The binder covers a largely hydrophobic surface near the C-terminus of D,D-heptose 1,7-bisphosphate phosphatase from Nostocales, where strands and a helix present aromatic and branched side chains, with acidic residues at the rim.

Target sequence: MSKFLFCDIDGTLTQTISGNAFKQDSTDVKVIECADKAIAYFASQGYKIIGISNQGGIEKRFKSLETTIEEMRYTLQILPQLNVIYFCPDFAGTKCYCVTREEEKVHNFGAFFPEYQGFFRKPSSGMIDLALHVSGEVSVETWMVGDRTEDEGCAINAGINFVWADIWREIYGTAK

The starting design is a 63-residue minibinder: QIRKLLKEYGIDLSESELFPLEVVDKEEKTWMLRVEFGDKEYEVIFRREKDGKITIDRVEEIR

This is the structural model for those sequences.
Amino acid sequence: MSKFLFCDIDGTLTQTISGNAFKQDSTDVKVIECADKAIAYFASQGYKIIGISNQGGIEKRFKSLETTIEEMRYTLQILPQLNVIYFCPDFAGTKCYCVTREEEKVHNFGAFFPEYQGFFRKPSSGMIDLALHVSGEVSVETWMVGDRTEDEGCAINAGINFVWADIWREIYGTAK
Amino acid sequence: QIRKLLKEYGIDLSESELFPLEVVDKEEKTWMLRVEFGDKEYEVIFRREKDGKITIDRVEEIR
């Protein structure tokens, strides 16, 4: 049995170094103050930490899929307690990519799960549902942390607990 | 926000032992935070208002 913490990425765990709303390259990423400590606290309590991100900029052609994968790999490097990142590149919610620290080829993992297609983009819960399904574990406590209403909606649709990123970072970012 | 509010109750969150949150009411956006500070244990019930502001509903010493 396992505990899970699902985390939004942009605006919850990370932000741009440049200060721009859009990343300048795959390493224009820094950890938001206290987010690393908050993740470390939940990891210490036995939570598996999984990233869940909408990446509609890929469909809008503001960034490439390859650049986004590199960005997510870099995000995993700078947040060592983060186990894996799932992201959805399209507004219709038909695709779901899974990024790990392993040097395996990254692909539309969601193609193997037609029952979730159309539901991958938050506020739909398809990425969370898929992550729980492939874990093969019975979840005894599951949380979502995020900074946008679609994150809250995702938690509601998944039937899991939700907390706002700013409160979460404030509470657990100074715990000793 | 919550750190300042708890200091008004005599609780220094940065010097406290914390526990994972519990959801009290999803519709009212209300959570419970258990805190150990100064050899005492507290149950903090707080909510997030529609404007995003944090309000403490109560702080109860339980041990």

All structures and outcomes here are computed by a prediction model rather than measured, so real binding may differ.

The first variant, L21A, comes out far behind the starting design in the prediction. From a binder loop, L21 rests against target W143, V163, I171 and Y172, and its backbone hydrogen-bonds to Y172. With alanine, the model cannot place the binder reliably, probably because a methyl group leaves too much of this hydrophobic patch unfilled.

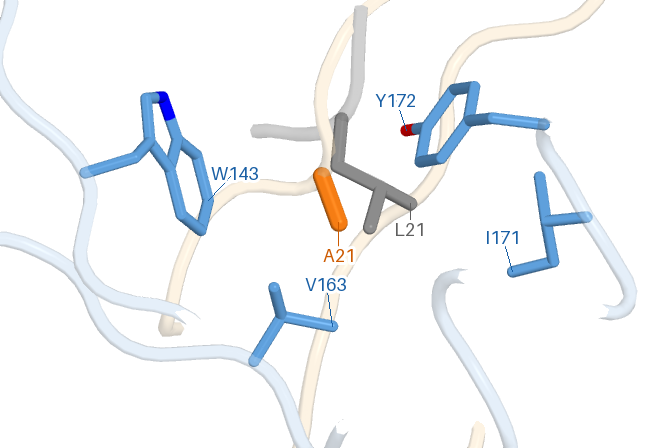
L21A beside target W143, V163, I171 and Y172, with the old side chain gray, the new one orange and target residues blue. Each close-up shows one of several predicted models, with close polar atoms joined by dashes; only those that persist from model to model count as bonds in the text.

K26Y is predicted to be deleterious. The loop lysine only grazes target G159, I160 and N161, whereas tyrosine lies against N161, and binder R3 gains a hydrogen bond to the backbone of target E170. These added contacts do not explain the decline.

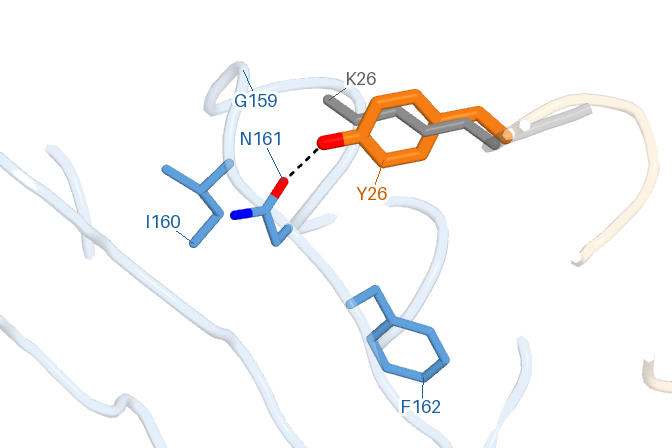
K26Y near target G159, I160, N161 and F162.

Together, P20E and W31Y are inferior by the score. The binder loop loses its proline contact with target Y41, along with backbone hydrogen bonds to Y41 and Y172, although new contacts form nearby. On the binder's second strand, tyrosine keeps tryptophan's hydrogen bond to the target F162 backbone and its contact with V163, but gives up W143 and W164. Either the altered loop or the smaller ring could be responsible.

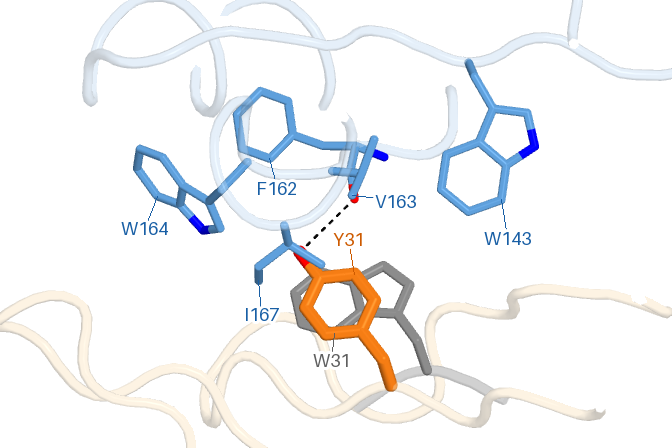
W31Y with target W143, F162, V163 and W164.

K29R comes out ahead in the prediction and becomes the best design so far. Both side chains reach from the second strand to form a salt bridge with target E152. Arginine's broad guanidinium group may pair more favorably with the carboxylate, though the contacts themselves show no difference.

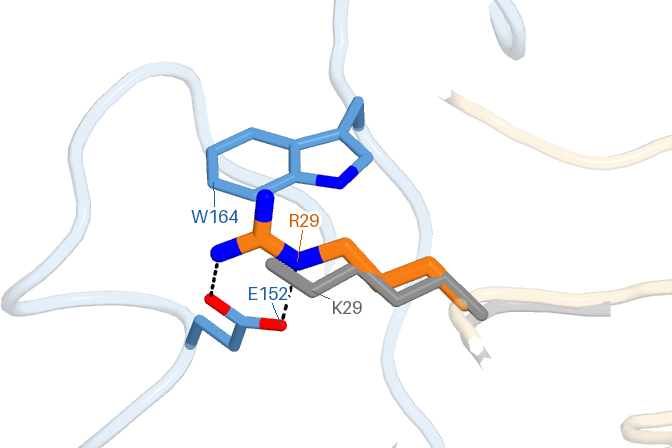
K29R beside target E152 and W164.

On that background, I2L is predicted to be neutral and is not kept. At the start of the binder's helix, leucine preserves the backbone hydrogen bond to target E170 and the contact with I171, but no longer packs against E170. The site seems to accept either aliphatic shape.

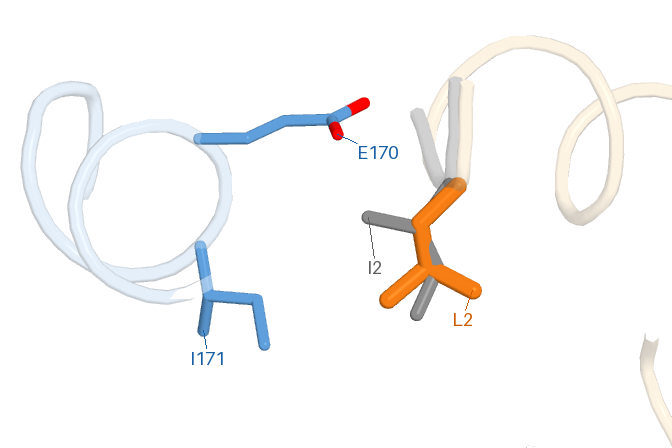
I2L next to target E170 and I171.

The variant with R3K and L18P is expected to be a stronger binder, and both replacements are carried forward. In the helix, lysine stays against target E170 but loses arginine's hydrogen bonds to T174 and the E170 backbone. In the loop, proline keeps the backbone bond to target Y41 and touches Y172 and A175, where leucine touched I171 and Y172. Binder L13 also meets target A175, and binder S16 pairs backbone to backbone with target K176. Proline may stiffen the loop in a useful shape, but neither replacement is tested alone.

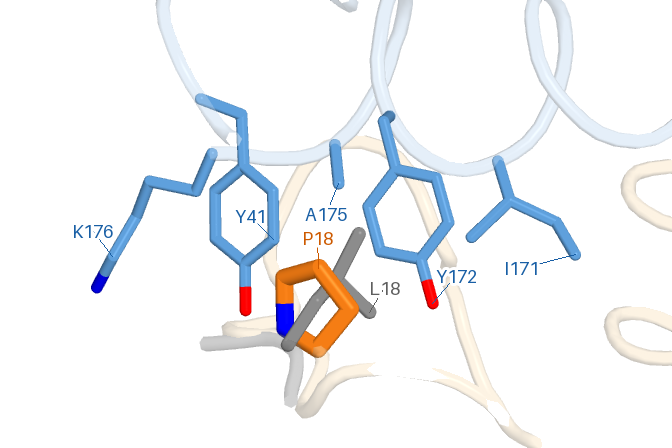
L18P among target Y41, I171, Y172, A175 and K176.

Combining K26A with W31Y puts the design behind in the prediction. Alanine removes a hydrogen bond that K26 now makes to the backbone of target I160. Tyrosine again bonds to target F162, this time keeping W143 while losing V163 and W164, and binder L21 slips off target I171. The reduced packing in both tyrosine variants suggests that the larger indole fits better, although each carries a second replacement.

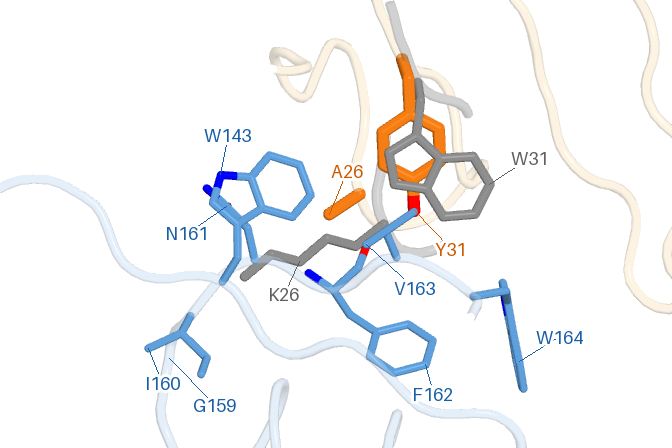
W31Y and K26A with target W143, I160, F162, V163 and W164.

E17K with F46A is far inferior by the score. Beforehand, E17 in the loop lies against target K176, and F46 on the third strand covers target I167 and I171. Afterward, the binder's position is uncertain. Removing the ring probably leaves a hydrophobic cavity, and the new lysine may also repel K176.

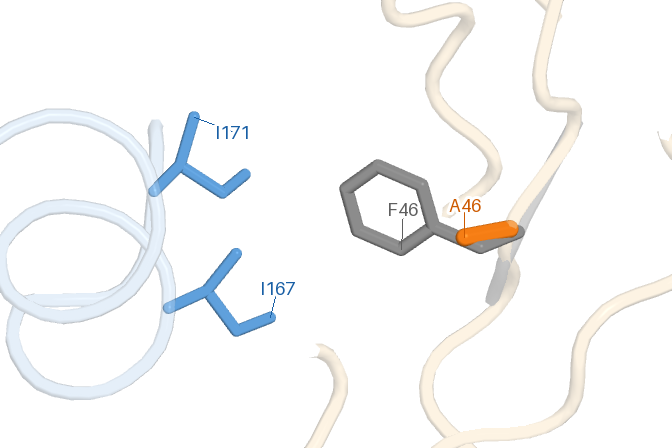
F46A opposite target I167 and I171.

Pairing P20E with L21A is predicted to be strongly deleterious. It removes both the proline that meets target Y41 and the leucine that fills the patch around W143 and Y172, and no dependable complex emerges. L21A had this effect alone, so the missing leucine is probably explanation enough.

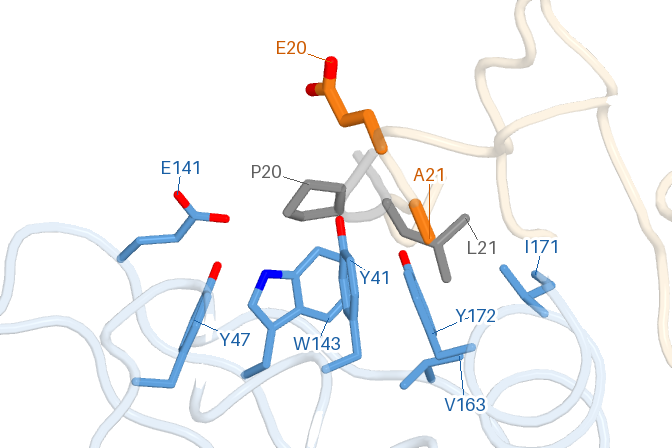
L21A and P20E with target Y41, W143, V163, I171 and Y172.

With Q1H and V23W, the design is expected to be a much weaker binder. At the N-terminus, histidine only brushes target E170, without glutamine's backbone hydrogen bond. On the first strand, valine sits against target W143 and N161, whereas tryptophan leaves W143 and spreads over E152, I156, N161 and F162. Binder K26 also loses its bond to target I160. The bulky ring may disturb the local fit, though its effect cannot be separated from that of histidine.

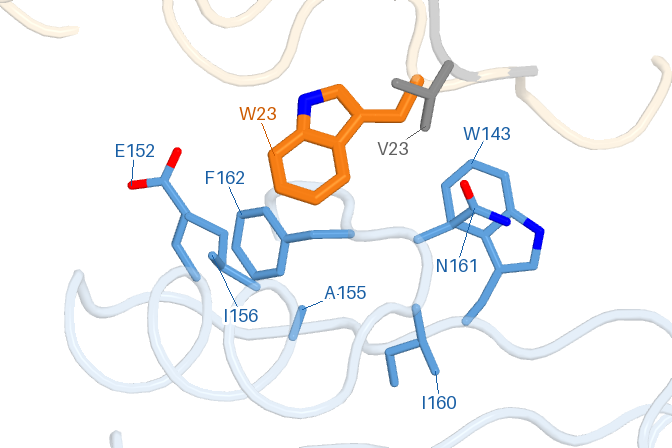
V23W among target W143, E152, I156, N161 and F162.

L21V plus R48M falls far behind in the prediction. The model finds no trustworthy arrangement, so only the old contacts offer clues. Valine is hydrophobic but may be too short to fill leucine's site. On the third strand, R48 lies against target W164 and forms a salt bridge with D166, which uncharged methionine cannot reproduce.

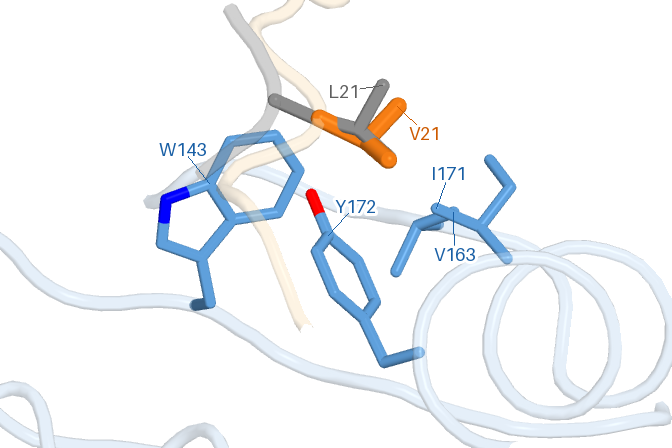
L21V, laid onto the earlier design's pose, with target W143, V163, I171 and Y172.

Q1M and E61Q together are predicted to be beneficial, and both join the best design so far. Methionine retains the backbone hydrogen bond to target E170 and adds packing against D166 and I167, plausibly extending the hydrophobic interface. Position 61, on the fourth strand, makes no lasting target contact before or after. The contacts point to methionine, but removing a negative charge could also contribute.

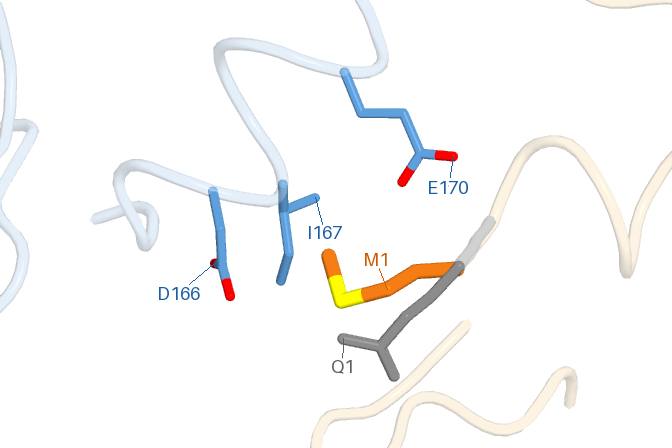
Q1M beside target D166, I167 and E170.

The double charge reversal E27K and R34E is markedly inferior by the score. Neither position, one in a loop and one on the second strand, steadily touches the target in either form. Elsewhere, despite some new packing, binder I2, P20 and K26 lose their respective contacts with target I171, Y41 and I160. An indirect effect on the binder's fold is possible, but the cause is unclear.

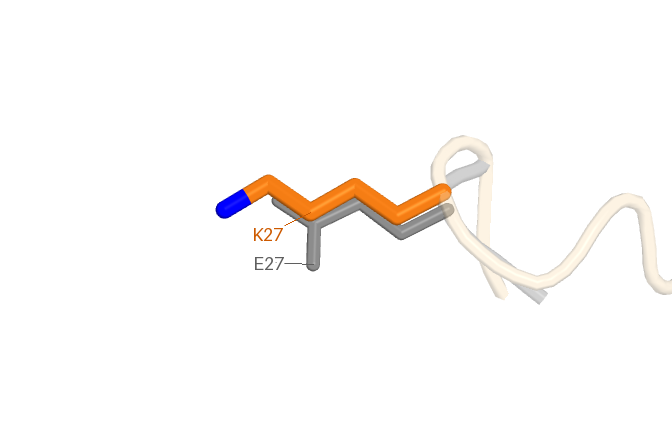
E27K, with no target residue close enough to be drawn.

M1F with S16Y comes out far behind in the prediction. Phenylalanine keeps the backbone bond to target E170 and leans on that residue, abandoning methionine's contacts with D166 and I167. In the loop, tyrosine trades serine's backbone pairing with target K176 for a hydrogen bond to the I171 backbone. One or both sites may have trouble accommodating a rigid ring.

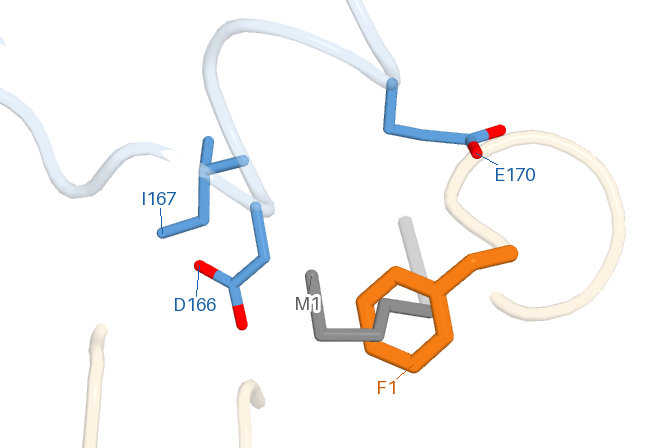
M1F with target D166, I167 and E170.

I2S is expected to give a weaker binder. Serine adds a hydrogen bond to target E170 but loses I171, while neighboring binder K3 lets go of E170. Binder M1 and L13 pick up contacts with I171, apparently without making up the difference. Since leucine is tolerated here, hydrophobic bulk seems to be worth more than an extra polar bond.

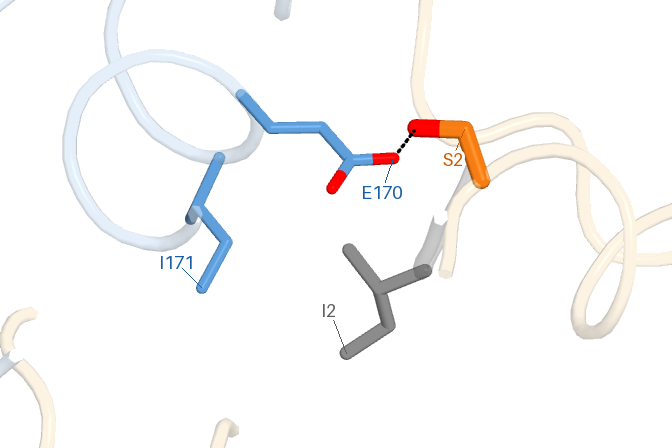
I2S next to target E170 and I171.

R58S is neutral in the prediction and is not adopted. Neither arginine nor serine at this fourth-strand position has a persistent target contact, which fits the lack of effect.

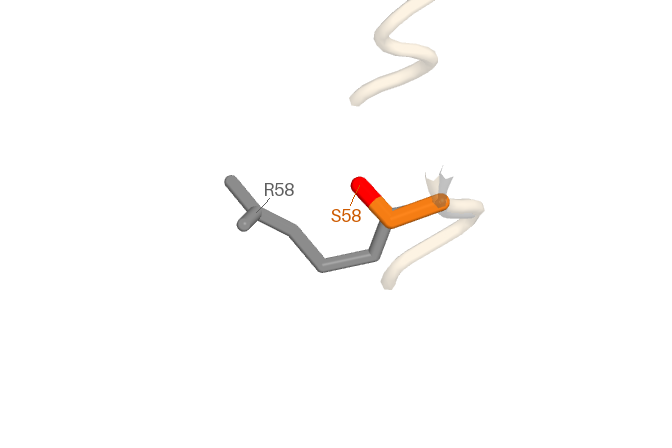
R58S, with no target residue near enough to be shown.

The best design overall carries Q1M, R3K, L18P, K29R and E61Q. It is far superior to the start by the score, and its interface is predicted with confidence.

Final sequence: MIKKLLKEYGIDLSESEPFPLEVVDKEERTWMLRVEFGDKEYEVIFRREKDGKITIDRVEQIR

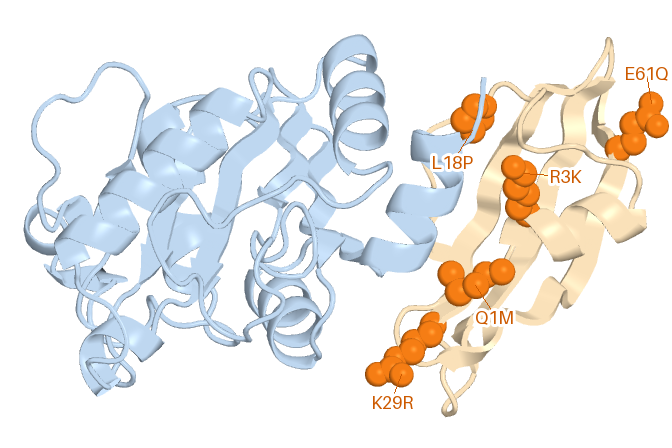
The final complex, with the target pale blue, the binder pale orange and side chains that differ from the start as orange spheres.

Against this target, the predictions favor a well-filled hydrophobic center. The clearest requirement is a leucine-sized side chain at binder position 21, lying against target W143, V163, I171 and Y172. Around it, paired replacements suggest keeping a compact valine at 23, a large aromatic at 46 over target I167 and I171, and a tryptophan at 31 that both packs and hydrogen-bonds to the target backbone. At the binder's N-terminus, the favored residues are a flexible methionine at 1 and isoleucine or leucine at 2, with the backbone bonded to target E170.

At the rim, the predictions prefer arginine to lysine at binder position 29, opposite target E152. Less directly, they support keeping binder R48 opposite target D166, and a loop with S16, P18 and P20 running along target Y41, Y172 and K176. They argue against alanine at binder position 21, serine at 2 and tyrosine at 26, and they suggest caution with new rings at 1, 16 and 23 and with charge reversals, even at positions that do not touch the target.